The target is a MerR family transcriptional regulator from Salipiger. The site is a mostly helical patch where a tyrosine and several aliphatic side chains lie among charged residues, and a 91-residue minibinder meets it with two helices and a loop.

Target sequence: MRIAEFARATGFPVDTLRYYEKIGLIDPPLRDSAGHRVYGDAELRWAEFLHRLRTTGMSISEMLAYARARAEGDATAPERAEMLRQHRAEVAARVANLQECLSVLDTKIATYEAMMSDAKGPDHAAPDHRDQRGTRPQAAE

Starting binder: GFREKVEEAMEEADDPSDFAVTLAALALKEIGILDESVIEELAEYLKRTLESAYGISVEDFVEELARLAEEVGVDEPMMEFVDALKELANR

Predicted starting complex, target first:
Amino acid sequence: MRIAEFARATGFPVDTLRYYEKIGLIDPPLRDSAGHRVYGDAELRWAEFLHRLRTTGMSISEMLAYARARAEGDATAPERAEMLRQHRAEVAARVANLQECLSVLDTKIATYEAMMSDAKGPDHAAPDHRDQRGTRPQAAE
Amino acid sequence: GFREKVEEAMEEADDPSDFAVTLAALALKEIGILDESVIEELAEYLKRTLESAYGISVEDFVEELARLAEEVGVDEPMMEFVDALKELANR
Repeated sequence: MRIAEFARATGFPVDTLRYYEKIGLIDPPLRDSAGHRVYGDAELRWAEFLHRLRTTGMSISEMLAYARARAEGDATAPERAEMLRQHRAEVAARVANLQECLSVLDTKIATYEAMMSDAKGPDHAAPDHRDQRGTRPQAAE
Repeated sequence: GFREKVEEAMEEADDPSDFAVTLAALALKEIGILDESVIEELAEYLKRTLESAYGISVEDFVEELARLAEEVGVDEPMMEFVDALKELANR
């Protein structure tokens, strides 16, 4: 496939793929008789993997270290596995933290929904209602 | 040196986008030796050459380079390089 189709399939913009080629993240592709870049299935799988590393927060420097180790062949498989294990642990920690944040948001939303129901009720004696931290509902938290 | 590689990159580039990509790659390779005086020299070179080469301003070019850097997610030293070049190009 040509570079425009490859970009769509991988989720990378064309200029990002050109940059990755020049810095060594992606090997120079084969060229057709007109000089156009041509990408196959192996290139697609590699670029899809790079996209997942990038979107999960791996730095360009870390991706380059991984790519250099991969280019050395099977002997670096233990080193590459350790790099991915460390990255996975970092991603897992961020997921756990975001899950905790979702729980806090759910509690906050439920508090404000209860305040809205109480405010429509006959009493209107709900605690002060602002969007601040604390166990009290608040008007301006 | 670095200046000569930039000149060669401009001569070989198809368009200002290709030059921006090539310049970013060169800067990454040389990042450890790019001090303020080298970046200032680069800014002056771009001011002298971009309009005749591509019909664009240095301001438009460094905005394109900054957009590329954000898009690809370059490391902090590279983002510092891009920011410094942008500041010097706008003087």

Binder helix 2 lies against the target's Tyr19, Lys22 and Ile23. Helix 4 covers target Pro13, Asp15 and Thr16, and the following loop reaches target Ile60 and Ser61. All structures and binding effects here are computed by a model, not measured. Mutations always refer to the binder.

## Lysine at 17, methionine at 72

What happens when S17K and V72M are combined? Predicted affinity decreases sharply, and the binder has no reliable placement. Originally, Ser17 hydrogen-bonds to target Asp15, while Val72 rests against target Thr16 and Tyr19. Either longer side chain could be hard to accommodate.

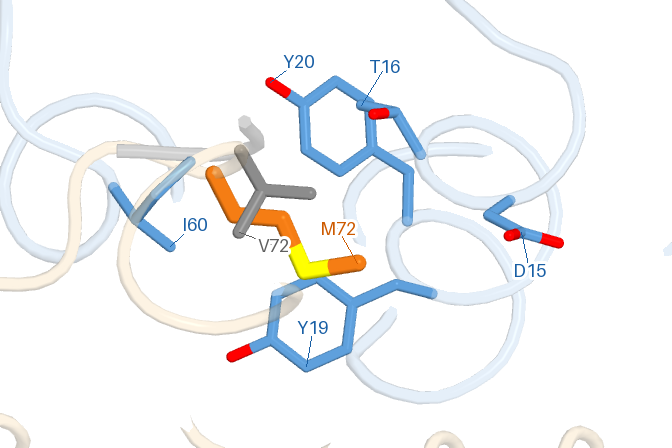
V72M with target Asp15, Thr16, Tyr19, Tyr20 and Ile60, showing the old side chain in gray, the new in orange and target residues in blue. Dashes in these pictures mark polar contacts in a single prediction; the text goes by what most predictions agree on, which may be fewer bonds.

## Phenylalanine at 78

How does M78F, in helix 5, fare? It is predicted to bind far worse. Met78 only grazes target Tyr19, and with phenylalanine no convincing complex forms. A rigid ring may not fit where flexible methionine does.

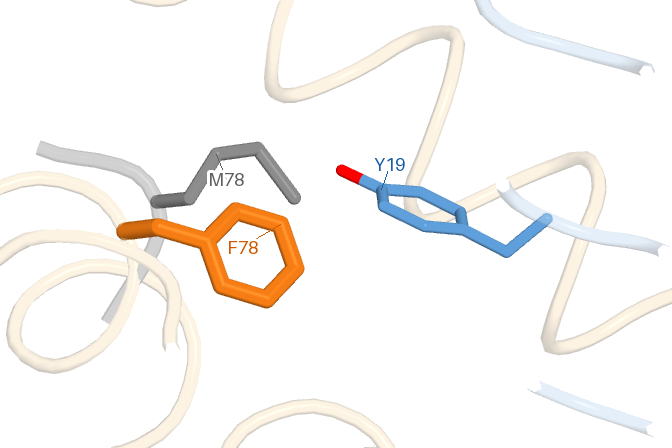
M78F beside target Tyr19.

## Glycine at 25, tyrosine at 73

What does pairing A25G with G73Y do? The predicted effect is strongly negative, leaving the binding mode uncertain. Ala25 sits against target Tyr19 and Lys22, and the loop's Gly73 brushes target Arg54 and Ile60. Losing alanine's methyl could weaken both packing and helix 2, while tyrosine could strain the loop.

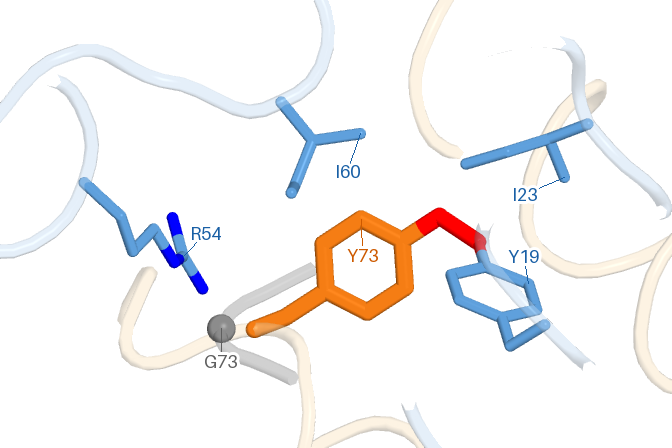
G73Y with target Tyr19, Ile23, Arg54 and Ile60.

## Lysine at 25, serine at 75

What about A25K with D75S? This variant is predicted to bind much worse and finds no clear position. Lysine puts a long, positive side chain where Ala25 meets target Lys22. Serine may be too short to replace Asp75, which hydrogen-bonds to the target backbone at Ile60 and Ser61 and to the Ser61 side chain.

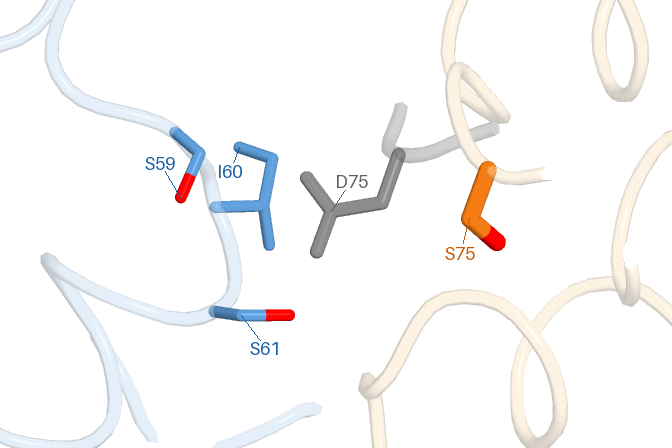
D75S, overlaid on the earlier design's pose, with target Ser59, Ile60 and Ser61.

## Phenylalanine at 73

How does the loop respond to G73F? Predicted affinity falls steeply, with no dependable complex to inspect. Gly73 has little contact with target Arg54 and Ile60 to lose, so the cost may come from added bulk or reduced backbone freedom.

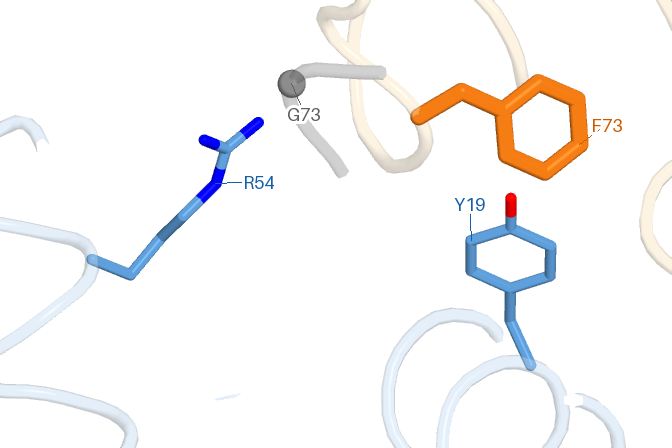
G73F with target Tyr19 and Arg54.

## Arginine at 68, phenylalanine at 74

What follows from L68R plus V74F? The predicted effect is very negative. Leu68 leans on target Asp15, and Val74 lightly touches target Tyr19 and Ile60. Arginine could in principle pair with that aspartate, but no credible arrangement emerges. Lost leucine packing or a crowded loop might be responsible.

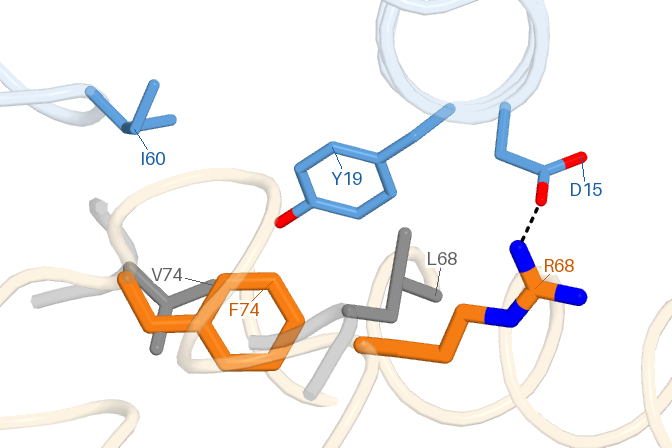
L68R and V74F with target Asp15, Tyr19 and Ile60.

## Leucine at 24

What does A24L do in helix 2? Predicted affinity increases, making this the best design so far. Like alanine, leucine contacts target Tyr19, and its larger nonpolar surface probably covers the ring more fully. Elsewhere, the backbone of binder Val72 gains a hydrogen bond to target Tyr20. A24L is carried forward.

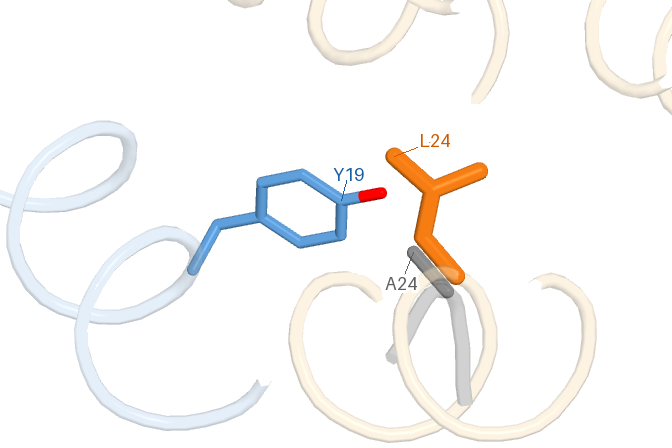
A24L beside target Tyr19.

## Asparagine at 18, leucine at 25

How do D18N and A25L affect the new design? It is predicted to bind far worse, without a settled orientation. Asparagine removes the charge behind Asp18's salt bridge to target Arg18. Leucine may also overfill the space that Ala25 occupies against target Tyr19 and Lys22.

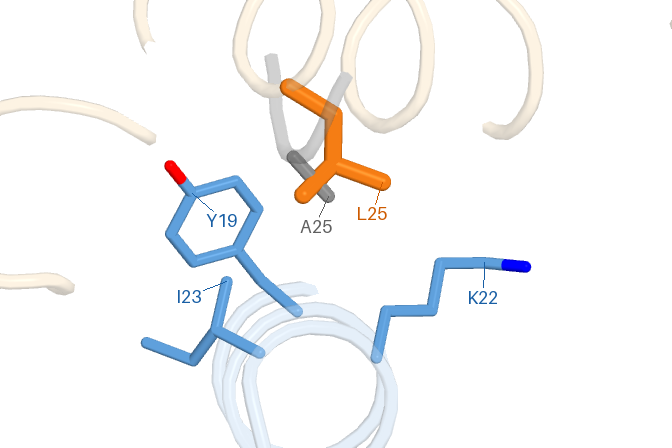
A25L with target Tyr19, Lys22 and Ile23.

## Arginine at 72

What is the effect of V72R alone? Predicted affinity decreases greatly, and the interface becomes ill-defined. Val72 offers target Thr16 and Tyr19 a compact, nonpolar surface. Arginine is probably too long for this spot, and its charge would be costly to bury.

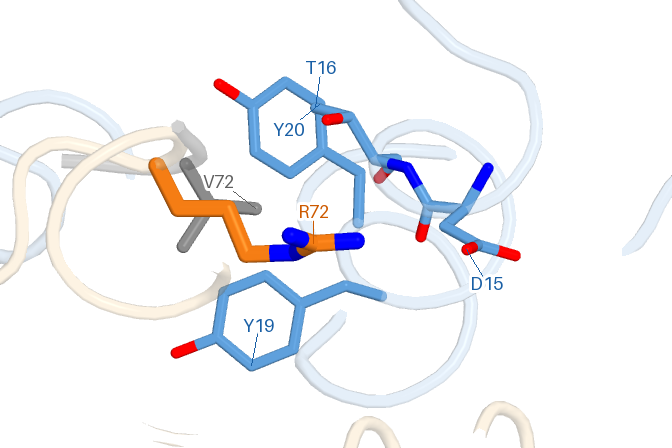
V72R with target Asp15, Thr16, Tyr19 and Tyr20.

## Valine at 28

Does the conservative mutation L28V matter? Yes, the predicted effect is large and negative, with no trustworthy docking. Leu28 reaches from helix 2 to target Ile23. Valine is also hydrophobic, but it may fall short of that partner, and it is less suited to helices.

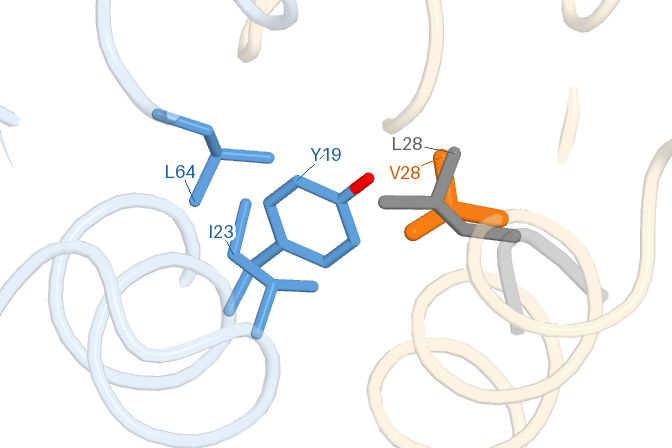
L28V with target Tyr19, Ile23 and Leu64.

## Aspartate at 21, methionine at 28

Where do V21D and L28M lead? The pair is predicted to bind much worse, and its placement is unresolved. Val21 nestles among target Asp15, Arg18, Tyr19 and Lys22, where aspartate could sacrifice nonpolar packing and repel Asp15. Methionine may also match target Ile23 less well than Leu28 does.

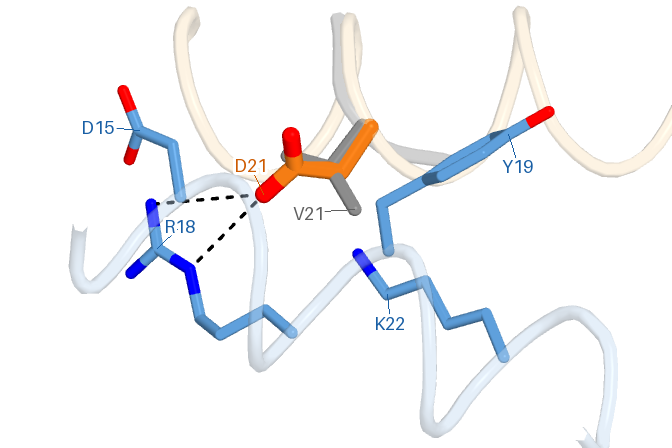
V21D with target Asp15, Arg18, Tyr19 and Lys22.

## Glutamate at 17, lysine at 75

What if S17E and D75K rearrange the charges? Predicted affinity drops sharply, and no clear binding mode remains. Ser17 now only skims target Asp15 and Arg18, whereas Asp75 hydrogen-bonds to target Ile60 and Ser61. Lysine's charged amine cannot accept hydrogen bonds, making it a plausible cause, though this variant does not isolate it.

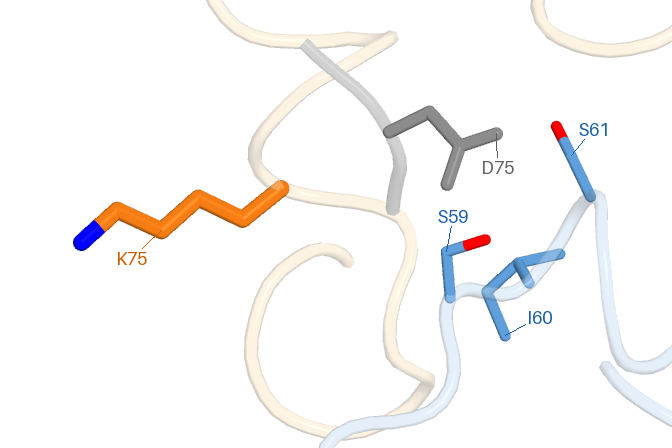
D75K, superposed on the earlier design's pose, with target Ser59, Ile60 and Ser61.

## Tyrosine at 21, valine at 75

How does V21Y fare alongside D75V? The variant is predicted to bind far worse and cannot be placed reliably. Tyrosine may crowd Val21's niche beside target Arg18 and Tyr19, while a valine side chain cannot make Asp75's hydrogen bonds.

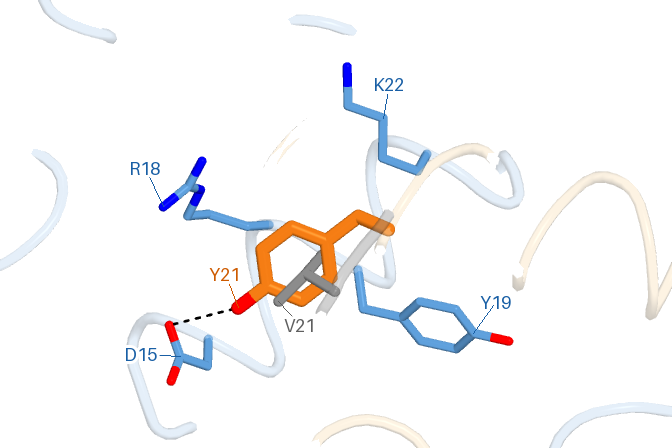
V21Y with target Asp15, Arg18, Tyr19 and Lys22.

## Glutamate at 25, tryptophan at 72

What comes of A25E with V72W? The predicted effect is heavily negative, and the complex is uncertain. Ala25 and Val72 both press small nonpolar groups against target Tyr19. Added charge or bulk could disrupt that fit, even with target Lys22 nearby as a possible partner for glutamate.

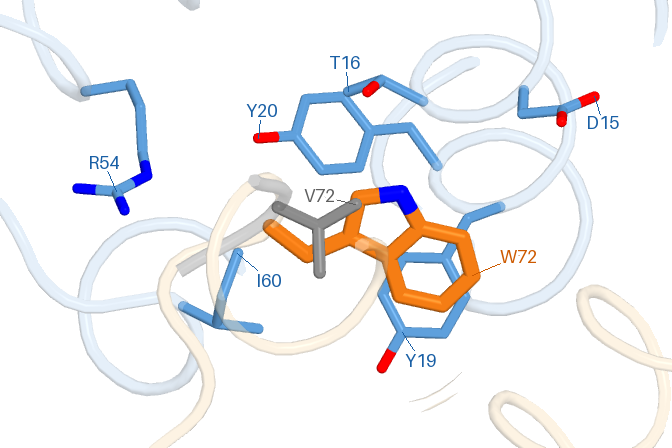
V72W, overlaid on the earlier design's pose, with target residues including Thr16, Tyr19 and Arg54.

## Tyrosine at 73

What does G73Y do by itself? Predicted affinity decreases. Tyrosine packs against target Arg54, which glycine hardly reaches, but binder Asp18 loses its packing on target Arg18, and binder Val72 its backbone hydrogen bond to target Tyr20. Making room for the ring seems to disturb the wider interface, and Gly73 stays.

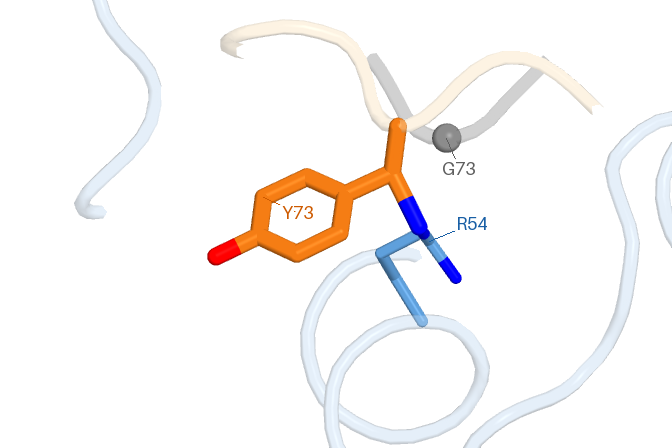
G73Y beside target Arg54.

## Glycine at 17, valine at 78

What happens when S17G and M78V trim two side chains? The variant is predicted to bind better and becomes the best design so far. Ser17's faint contact with target Asp15 and Arg18 disappears, and position 78 has no lasting target contact before or after, so direct contacts do not explain the gain.

Elsewhere, binder Asp18 gains a salt bridge to target Lys22, and binder Glu71 approaches the like-charged target Asp15. The backbone hydrogen bond to target Arg54 passes from binder Val72 to Gly73, and the one to target Tyr20 is lost.

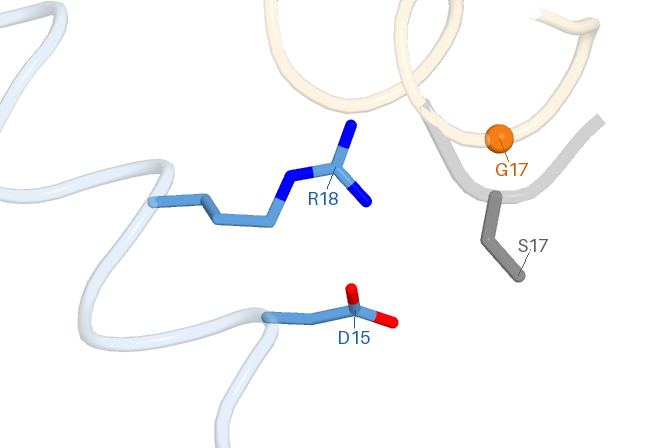
S17G with target Asp15 and Arg18.

## Lysine at 24, glutamate at 75

How do L24K and D75E compare with that design? Predicted affinity decreases steeply, with no well-defined complex. Lysine brings charge to Leu24's nonpolar contact with target Tyr19. Glutamate keeps Asp75's charge, but its extra carbon may misalign the hydrogen bonds to target Ile60 and Ser61.

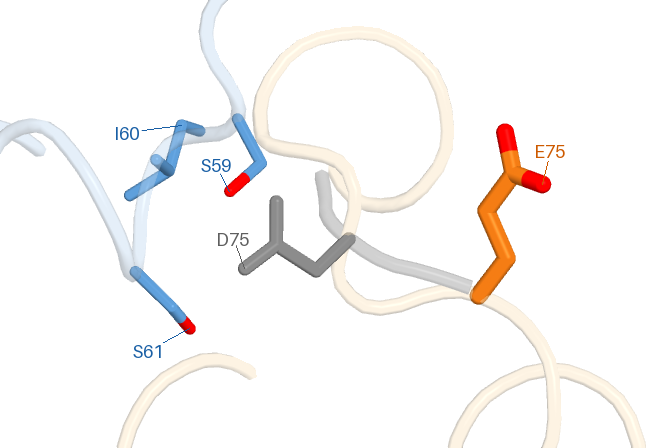
D75E, superposed on the earlier design's pose, with target Ser59, Ile60 and Ser61.

## Serine at 17, isoleucine at 72

What do G17S and V72I do together? The predicted effect is positive, and both are kept. The restored Ser17 lightly touches target Asp15 and Arg18. Ile72 retains valine's packing against target Thr16 and Tyr19, and its backbone regains the hydrogen bond to target Arg54. Isoleucine's extra carbon may fill the space better, or serine may steady helix 2 relative to glycine.

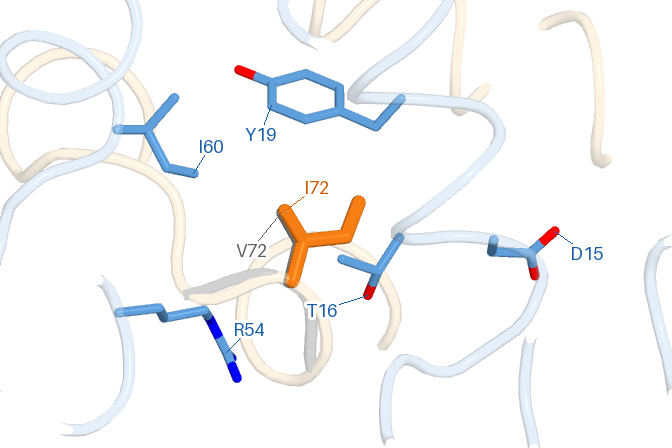
V72I with target Asp15, Thr16, Tyr19, Arg54 and Ile60.

## What this target wants

That last variant is the best overall. It differs from the start by A24L, V72I and M78V, and is predicted to bind far better, with a confidently modelled interface.

Final binder: GFREKVEEAMEEADDPSDFAVTLLALALKEIGILDESVIEELAEYLKRTLESAYGISVEDFVEELARLAEEIGVDEPVMEFVDALKELANR

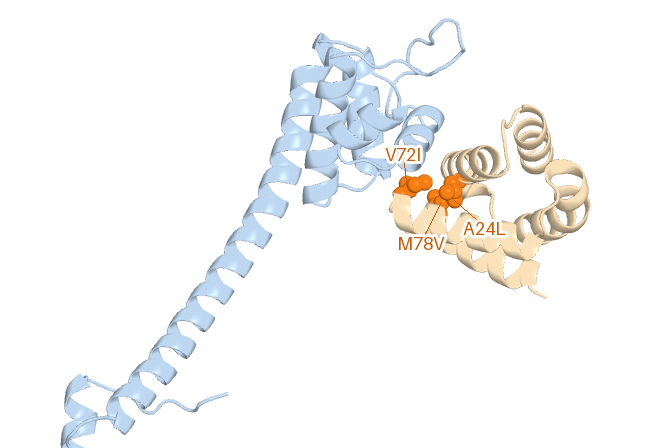
The final complex, with the target pale blue, the binder pale orange and side chains that differ from the start as orange spheres.

The predictions favor a closely fitted nonpolar surface around target Tyr19, built from binder Val21, Leu24, Ala25, Ile72 and Val74. Size appears to matter at each spot: leucine outranks alanine at 24, and outranks valine at 28, where it reaches target Ile23. Position 72 suits valine or isoleucine.

Polar contacts border this patch. Binder Asp18 and Thr22 engage target Lys22, while binder Asp75 hydrogen-bonds to target Ile60 and Ser61. The predictions support keeping that short loop carboxylate, along with compact Val21 and Ala25, although these three are only ever changed alongside another residue.

They disfavor aromatic rings at binder positions 73 and 78 and arginine at 72. Less directly, the paired mutations also argue against adding charges or large rings to the surface that covers target Tyr19.